# Fitting a nanobody to an Amphi-Trp domain protein

An exposed isoleucine on a helix was the landmark of this site on the target, an Amphi-Trp domain-containing protein from Planctomycetota. All the structures and binding changes described here came from computation, not experiment.

Target sequence: MTESRSHAVRLTFAEEADLEDERLRETVLAAAHGIAERTGVELERVSIDDRRLEINVKGPQILSLGLAAELRRNTDQWHRDGRGVPLWIAPDPPRDDPGSDDP

Starting nanobody: EVQLVESGGGLVQPGGSLTLSCAASGFTFSIFVMAWYRQAPGKKRELVAGIFSSGLAVYMDSVKGRFTISRDNAKNSVYLQMNSLRAEDTAVYYCAAISRGNTTKEYWGQGTLVTVSS

Computed backbone of the complex, before any changes:
């Protein structure tokens, strides 16, 4: 019954994020590992390439989604507090709402 | 003994709403990740939504904006509010409890059928 696969999640850095800043990259990677350690989630890989953070998480998909959500929230807050701009591209909301303010 | 008992399934027209409930017992509910999965005939079981002990909720893209997961730790229950239902939402819905740590364990309910049809 135990889930044995890993799942990848990807977060895309906003244009405003300066990836030439090694402290930014190091902080984001450290945050991912810190969340995993605190929550008991096992990471197989964490990498930054082509303005994307990719994280491979062992176990059921829900764990990778949870880690990604917490990482996004915490690091975006940190970056906005320190730089005044977002860290991540915000995902578009679902578009099943047919222009709700047009009634 | 771990038990997860789903309820609230039924027949509903497209665009309708249903609320699914899952009552849990036999484990420390407040520290588990709770999730809803679904399985349509002939398809693999897929994650729908999950809610962590912190209250953080995550959703698959196919249900974002239409479904809301919530939990009530005092009642050992998790809920799935399903709005704007579509034919492709037709499935058996399963409640799951997921432990975290070195060995991940999953506990499953028996399922409740949701049919979205005219």
């Amino acid at each position: 019954m135990t889930e044995s696969r890993s799942h990848a999640v990807r977060l895309t850095f906003a244009e405003e994020a300066d990836l030439e800043d090694e402290r930014l990259r190091e902080t984001v990677l450290a945050a991912a590992h810190g969340i995993a350690e605190r929550t008991g989630v096992e990471l197989e890989r964490v990498s930054i390439d082509d303005r994307r953070l990719e994280i491979n998480v062992k176990g059921p998909q829900i764990l990778s989604l949870g880690l990604a959500a917490e990482l996004r929230r915490n690091t975006d807050q940190w970056h906005r507090d320190g730089r005044g701009v977002p860290l991540w591209i915000a995902p578009d909301p679902p578009r099943d709402d047919p222009g709700s303010d047009d009634p | 003994e771990v038990q997860l008992v789903e309820s609230g399934g039924g027949l509903v027209q497209p665009g309708g709403s249903l609320t699914l409930s899952c009552a849990a017992s036999g484990f420390t509910f407040s520290i588990f990740v709770m999730a809803w999965y679904r399985q349509a005939p002939g398809k693999k079981r897929e994650l729908v939504a999950g809610i962590f002990s912190s209250g953080l909720a995550v959703y698959m893209d196919s249900v974002k904006g239409r479904f809301t997961i919530s939990r009530d730790n005092a009642k050992n229950s998790v809920y799935l509010q399903m709005n704007s239902l579509r034919a492709e939402d037709t499935a058996v819905y399963y409640c799951a409890a997921i432990s975290r740590g070195n060995t991940t364990k999953e506990y499953w309910g028996q399922g409740t059928l949701v049919t979205v049809s005219s």

Numbering runs sequentially along each chain, without an antibody scheme. That isoleucine, target Ile62, lay against the nanobody's Val33 (CDR1), Leu47 (framework), Phe52 and Val58 (both CDR2), while CDR3 reached target Thr39, Gly40, Pro60 and Leu63. A script chose the substitutions, and each candidate was compared with its parent, the best design up to that point.

## 1. G50P and G101A

Pairing G50P in CDR2 with G101A in CDR3 gave a large predicted loss. In the parent, Gly50 grazed target Ile62 and Gly101 made a backbone-to-backbone hydrogen bond with target Gly40. The candidate could not be placed reliably. Proline restricts the backbone and removes an amide hydrogen, so it may have distorted the strand beside Ile62, but neither substitution was tested alone.

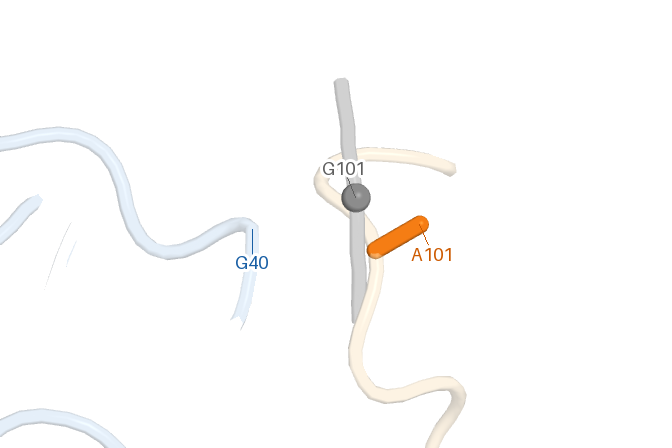
G101A near target Gly40, overlaid on the parent's pose, with the old residue gray, the new one orange and the target blue. Only one of the repeated predictions is pictured each time, with dashes for its possible hydrogen bonds; the text counts only contacts that most of the models share.

## 2. I98M and T104L

With I98M and T104L, both in CDR3, the candidate ranked worse. Ile98 had lightly touched target Pro60, Ile62 and Leu63, whereas methionine settled against Pro60 alone. Leu104 met that same proline, as threonine had. Packing was therefore retained, and the contacts offered no clear reason for the loss.

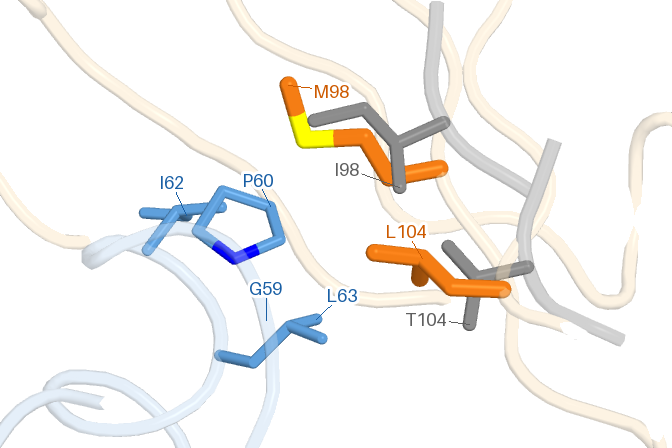
T104L and I98M beside target Gly59, Pro60, Ile62 and Leu63.

## 3. R100H and T104Q

The CDR3 substitutions R100H and T104Q left the ranking essentially unchanged and were not kept. Arg100 had rested on target Thr39 and Leu63; histidine instead hydrogen-bonded to the Thr39 backbone. Gln104 only brushed target Pro60, where threonine had packed. As the pose shifted, binder Ile98 gained Pro60 and binder Leu56 lost target Ala69, so gains and losses may have cancelled.

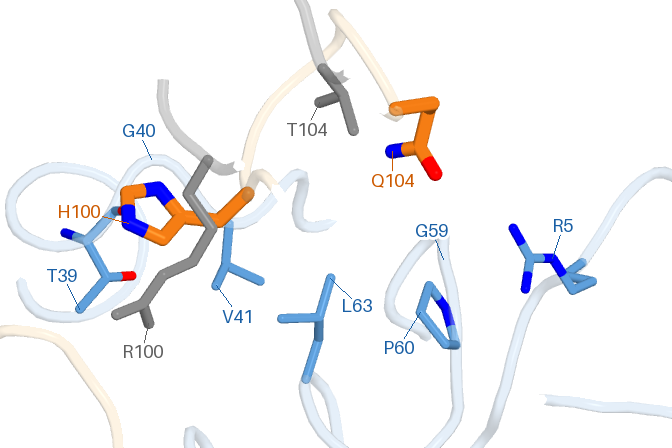
R100H and T104Q with target residues including Thr39, Gly40, Pro60 and Leu63.

## 4. I98A and Y107L

Together, I98A and Y107L in CDR3 were expected to hurt badly, and no dependable pose emerged. Ile98 had made only glancing contact with target Pro60, Ile62 and Leu63, and binder Tyr107 had no stable partner on the target. One or both may have supported the shape of CDR3, a job that interface contacts would not reveal.

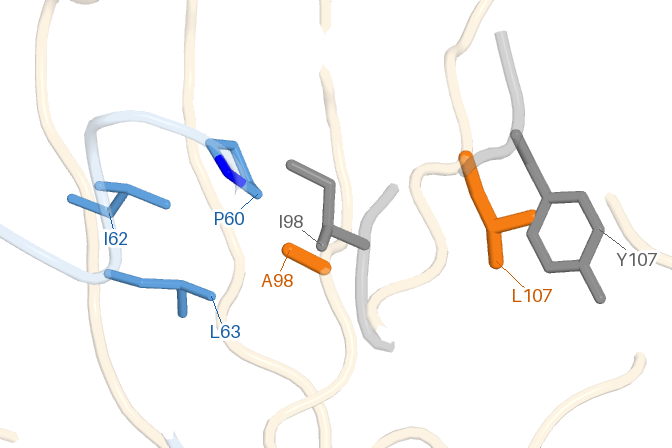
I98A and Y107L shown with target Pro60, Ile62 and Leu63.

## 5. V33Y and R100F

The candidate carrying V33Y in CDR1 and R100F in CDR3 ranked far worse. Val33 had sat against target Ile62, and Arg100 against target Thr39 and Leu63; afterwards the binding mode was uncertain. Tyrosine is much larger than valine and plausibly crowded the cluster around Ile62, although the phenylalanine could have contributed.

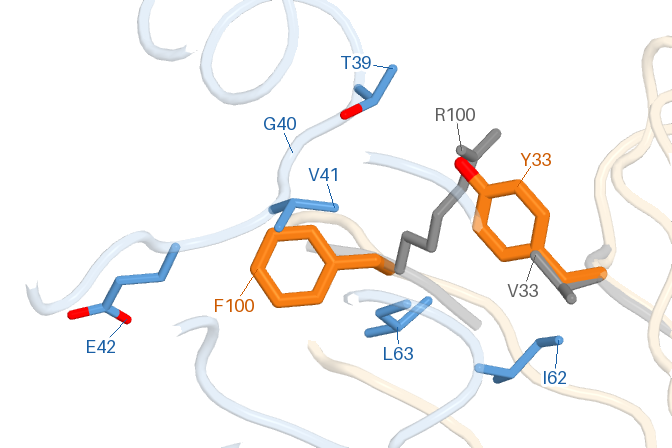
R100F and V33Y overlaid on the parent's pose, near target Thr39 to Glu42, Ile62 and Leu63.

## 6. L56F and E106D

A predicted loss followed L56F in CDR2 and E106D in CDR3. Leu56 had lain on the target helix at Gly66 and Ala69, and Glu106 had touched target Met1. Without a trustworthy new pose, the effect of a rigid ring on that helix could not be separated from that of a shorter acid.

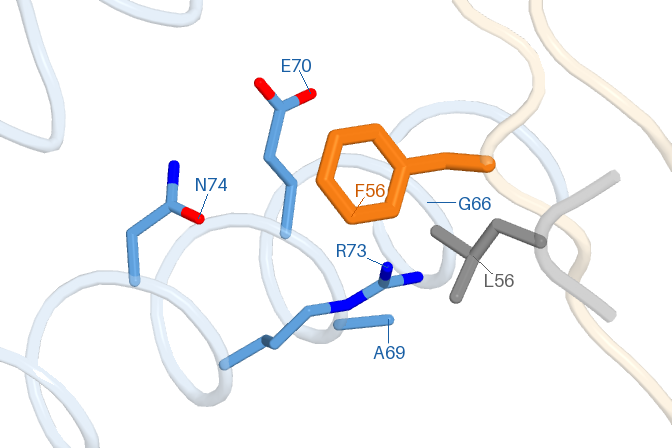
L56F beside target Gly66, Ala69, Glu70, Arg73 and Asn74.

## 7. L56I and R100T

Combining L56I with R100T produced a predicted gain. The pose shifted, and Ile56 lay against target Ala69, Glu70 and Arg73, further along the helix than leucine had. Thr100 kept arginine's contact with target Leu63, hydrogen-bonded to the backbone of target Thr39 and packed against neighbouring Gly40 and Val41. Binder Met60 also reached target Arg95.

Threonine offers a hydroxyl and a methyl on a short stalk, which may suit exposed backbone beside a hydrophobic patch. Credit could not be divided, and both substitutions were carried forward.

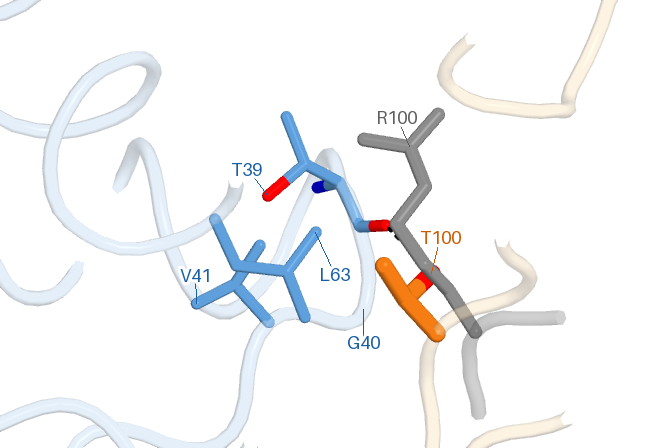
R100T among target Thr39, Gly40, Val41 and Leu63.

## 8. S99A and E106Y

Adding S99A and E106Y to CDR3 made no appreciable predicted difference, so the parent stayed. Neither residue at binder position 99 engaged the target steadily. Glu106, which in this parent formed a salt bridge with target Arg5, gave way to a tyrosine against target Pro60. Ring packing may have compensated for the missing charge pair.

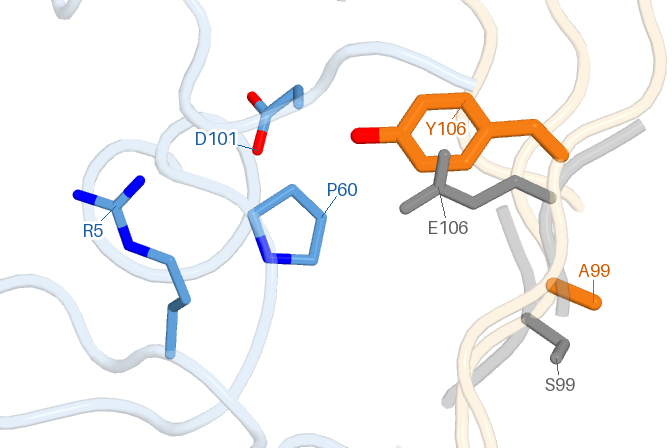
E106Y and S99A with the target's Arg5, Pro60 and Asp101.

## 9. N102T and T104D

N102T and T104D, both in CDR3, ranked about level with the parent and were not adopted. Binder position 102 had no lasting contact before or after. Thr104 had only skimmed target Pro60, so little was apparently surrendered when aspartate lost that touch.

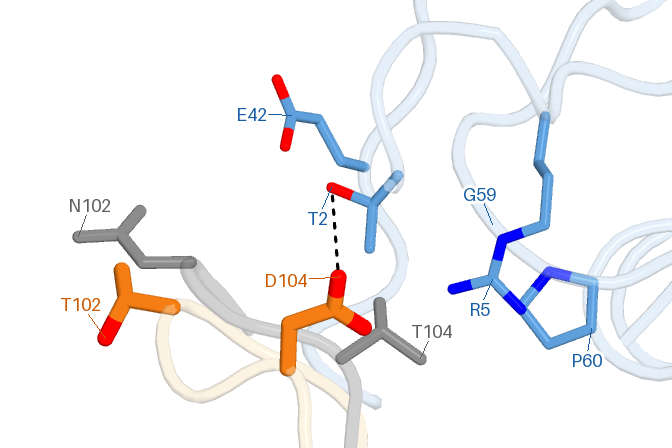
T104D and N102T with target Thr2, Arg5, Glu42, Gly59 and Pro60.

## 10. F52L and T100Y

The predicted effect of F52L with T100Y was neutral, leaving the parent in place. Leu52 kept target Gly66 but lost phenylalanine's contact with target Leu63. Tyr100 gave up threonine's hydrogen bond while packing on target Thr39, Val41 and Leu63. A large ring could evidently fit at position 100, at least alongside the smaller residue at 52.

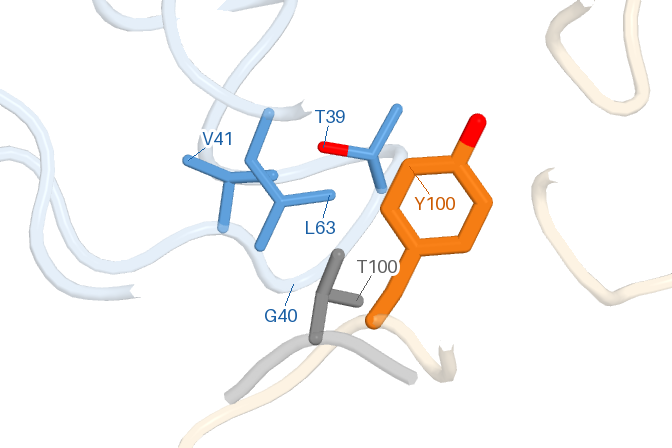
T100Y beside target Thr39, Gly40, Val41 and Leu63.

## 11. S53R, I56R and T100R

Introducing S53R, I56R and T100R was expected to hurt severely. Ser53 had no regular contact, but Ile56 had lain on target Ala69, Glu70 and Arg73, and Thr100 had bonded to the backbone of target Thr39. No convincing pose remained. Repulsion from target Arg38 and Arg73 was one possible cause; replacing both residues behind the earlier gain was another.

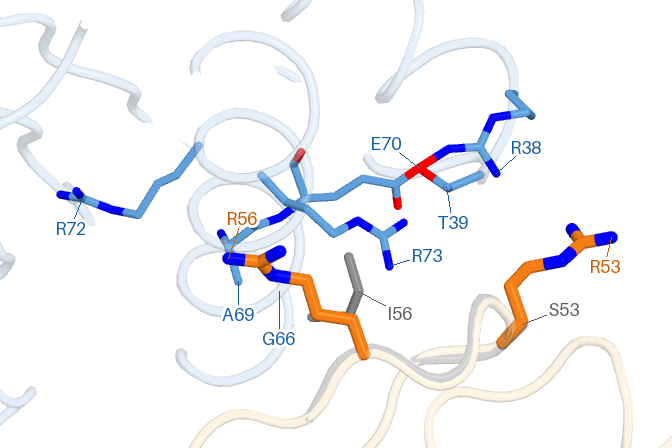
I56R and S53R overlaid on the parent's pose, with target residues including Arg38, Glu70, Arg72 and Arg73.

## 12. Y59F and I98L

Y59F in CDR2 plus I98L in CDR3 ranked worse. Phe59 lost tyrosine's faint contact with target Pro94, and Leu98 still grazed target Pro60 and Ile62 but no longer Leu63. The pose moved, separating binder Met60 from target Arg95. These chemically conservative changes may have acted through the seating of the whole nanobody.

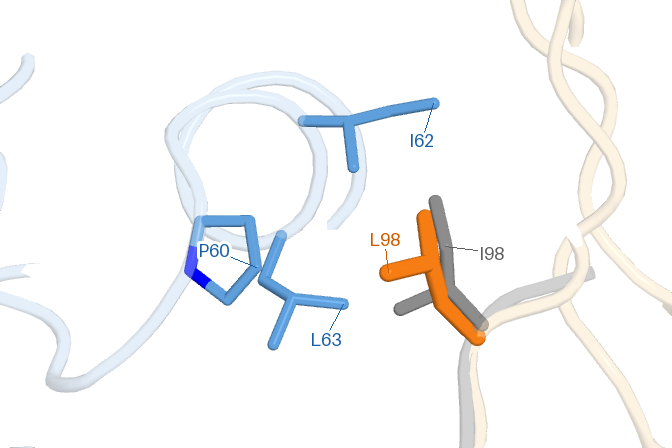
I98L next to target Pro60, Ile62 and Leu63.

## 13. F52P, S54R and S99T

The combination of F52P, S54R and S99T brought a predicted loss. Proline gave up Phe52's packing on target Leu63 and Gly66. Ser54 had grazed target Glu70, whereas Arg54 lay against target Arg38, putting like charges together. Binder position 99 stayed out of contact. The shifted pose also broke the salt bridge from binder Glu106 to target Arg5, leaving several plausible causes.

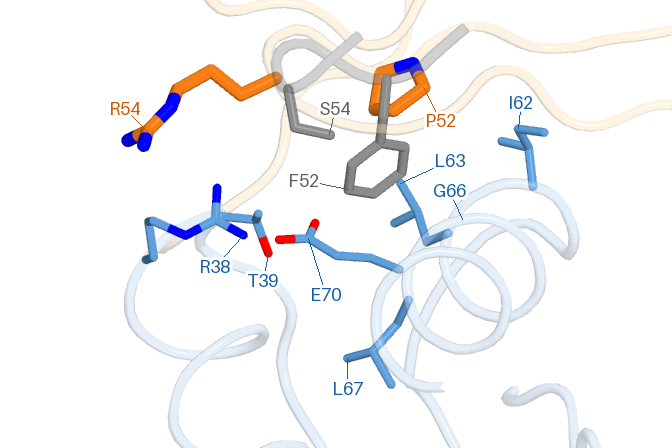
F52P and S54R with target residues including Arg38, Leu63, Gly66 and Glu70.

## 14. S54R and G101L

Paired with G101L, S54R was expected to hurt. Here Arg54 formed a salt bridge with target Glu70, but also came near target Arg38 and Arg73, which may have offset the attraction. Leu101 merely brushed target Thr39, losing glycine's backbone hydrogen bond to target Gly40. Binder Glu106 again parted from target Arg5.

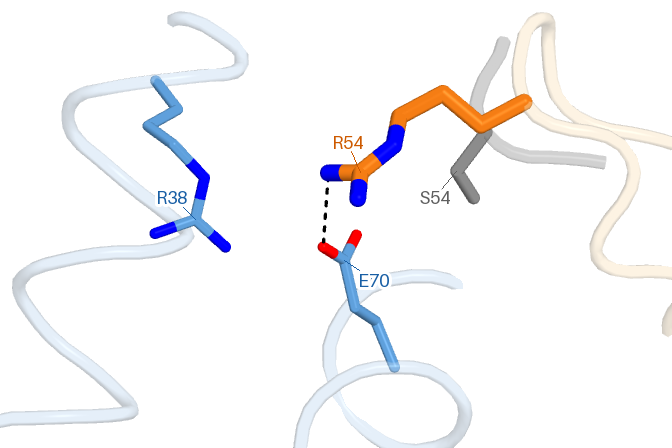
S54R with target Arg38 and Glu70.

## 15. I56L and V58A

The CDR2 pair I56L and V58A ranked below the parent. Leu56 met target Gly66 and Glu70, giving up isoleucine's contacts with Ala69 and Arg73. Ala58 retained target Leu65 but not Ile62. In the framework, Leu47 and Met60 gained target Gln61, while Met60 lost target Arg95. Thinner hydrophobic coverage of the helix may have been responsible.

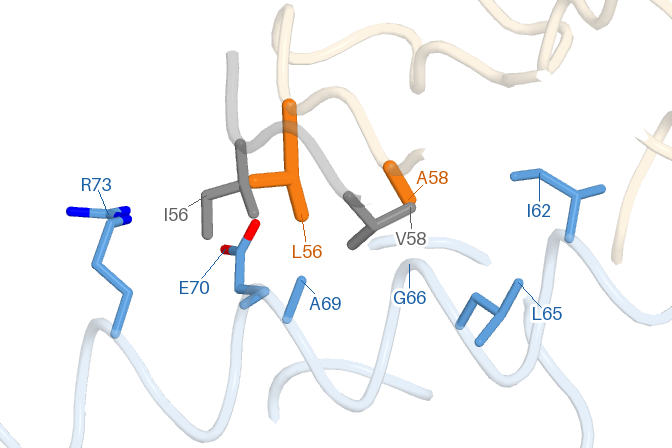
I56L and V58A along target Ile62, Leu65, Gly66, Ala69, Glu70 and Arg73.

## 16. Y59H and T100A

Y59H together with T100A was expected to help, and both entered the parent. His59 grazed target Pro94 just as tyrosine had. Ala100 kept the packing on target Gly40, Val41 and Leu63 without the hydrogen bond to Thr39, suggesting that this bond was dispensable. Binder Lys64 gained target Pro93, while binder Val58 lost target Ile62. These exchanges did not clearly explain the gain.

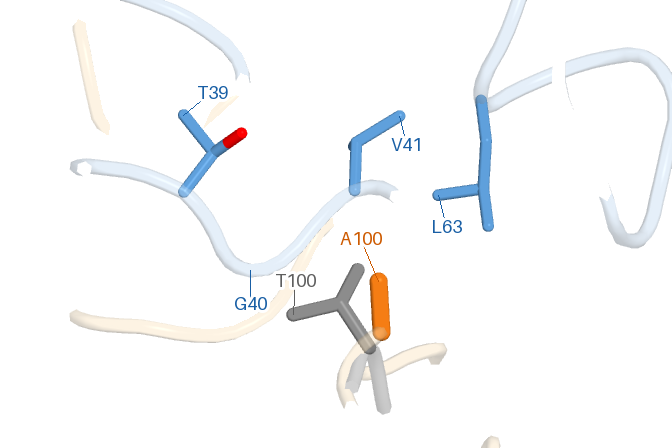
T100A against target Thr39, Gly40, Val41 and Leu63.

## 17. A100T, G101R and T104W

With A100T, G101R and T104W in CDR3, the candidate ranked better and became the parent. Thr100 restored the hydrogen bond to target Thr39. Arg101 bonded to the backbone of target Arg38, whereas glycine had by then only grazed target Gly40. Trp104 spread across target Lys58, Gly59 and Pro60, of which threonine had covered just the proline.

A broad indole plausibly suited that glycine-proline surface, though no substitution was isolated. Elsewhere, binder Val33, Val58 and Ile98 gained target Leu63, Ile62 and Pro60 respectively, while binder Ile56 lost target Ala69.

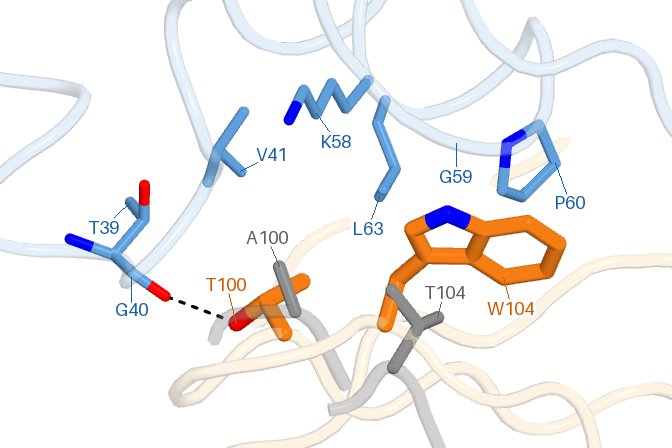
A100T and T104W with target Thr39 to Val41, Lys58 to Pro60, and Leu63.

## 18. F52R and T100L

A large predicted loss came with F52R and T100L. Phe52 had covered target Ile62, Leu63 and Gly66, and Thr100 had fitted against target Thr39 to Val41 and Leu63. The new complex could not be modelled with confidence. Placing a charge on the hydrophobic centre seemed a likely problem, but leucine's share was unknown.

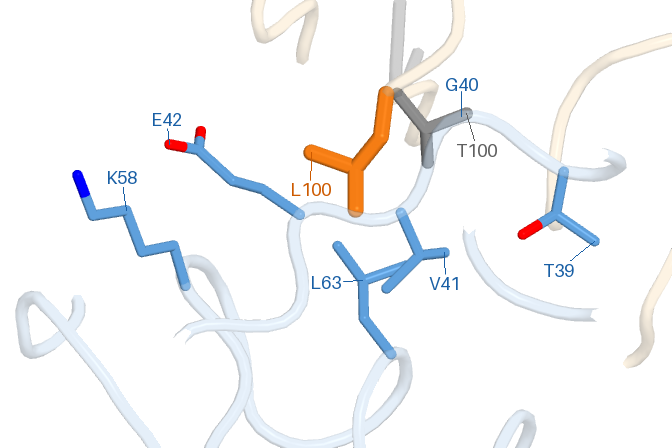
T100L overlaid on the parent's pose, near target Thr39 to Glu42, Lys58 and Leu63.

## 19. V33T and I56L

V33T with I56L ranked far worse. Val33 had packed against target Ile62 and Leu63, while threonine held neither. The pose shifted, taking binder position 56 from target Glu70 and Arg73 over to Ile62, and binder Ile98 lost target Pro60. Threonine resembles valine in shape, so its polarity may have been costly here, although I56L could also have mattered.

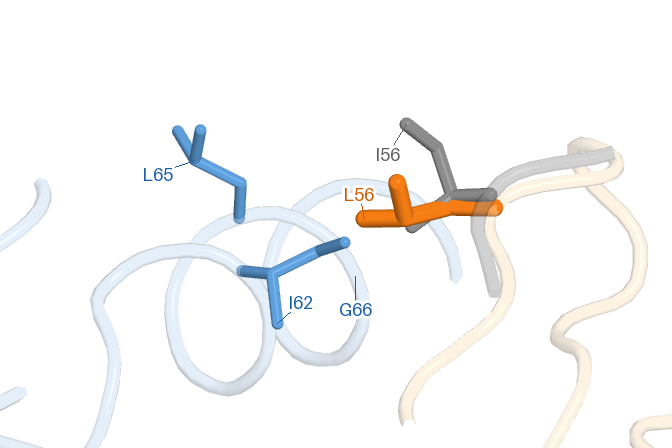
I56L with target Ile62, Leu65 and Gly66, the parent overlaid on the new pose.

## The resulting design and what the target wants

Candidate 17 was the best overall and ranked far better than the start. It carried L56I, Y59H, R100T, G101R and T104W, and its interface was predicted with confidence.

Final nanobody: EVQLVESGGGLVQPGGSLTLSCAASGFTFSIFVMAWYRQAPGKKRELVAGIFSSGIAVHMDSVKGRFTISRDNAKNSVYLQMNSLRAEDTAVYYCAAISTRNTWKEYWGQGTLVTVSS

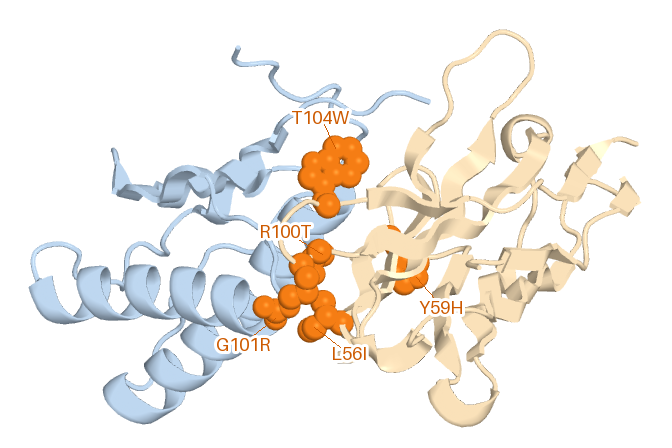
The final complex, with the target pale blue, the nanobody pale orange and side chains that differ from the start as orange spheres.

The predictions favor a hydrophobic cradle around target Ile62 and Leu63, built from binder Val33, Leu47, Phe52, Val58 and Ile98. Beside it, they favor isoleucine at binder position 56, against target Glu70 and Arg73. Framework Met60, Asp61 and Lys64 extend the interface onto target Pro93 to Arg95, including a backbone hydrogen bond from Asp61 to Pro94.

In CDR3, the preferred arrangement has a compact threonine or alanine at 100 against target Gly40, Val41 and Leu63, although tyrosine was tolerated in one pairing. The best combination joined Thr100 with an arginine at 101 reaching target backbone and a tryptophan at 104 covering target Lys58 to Pro60.

The predictions argue against polar or charged replacements in the cradle, alanine at 58 or 98, proline at 50 or 52, and CDR2 arginines near target Arg38 and Arg73. Every candidate that replaced binder Val33 or Ile98 ranked worse. Because substitutions always came in groups, each of these preferences remains an inference from combinations.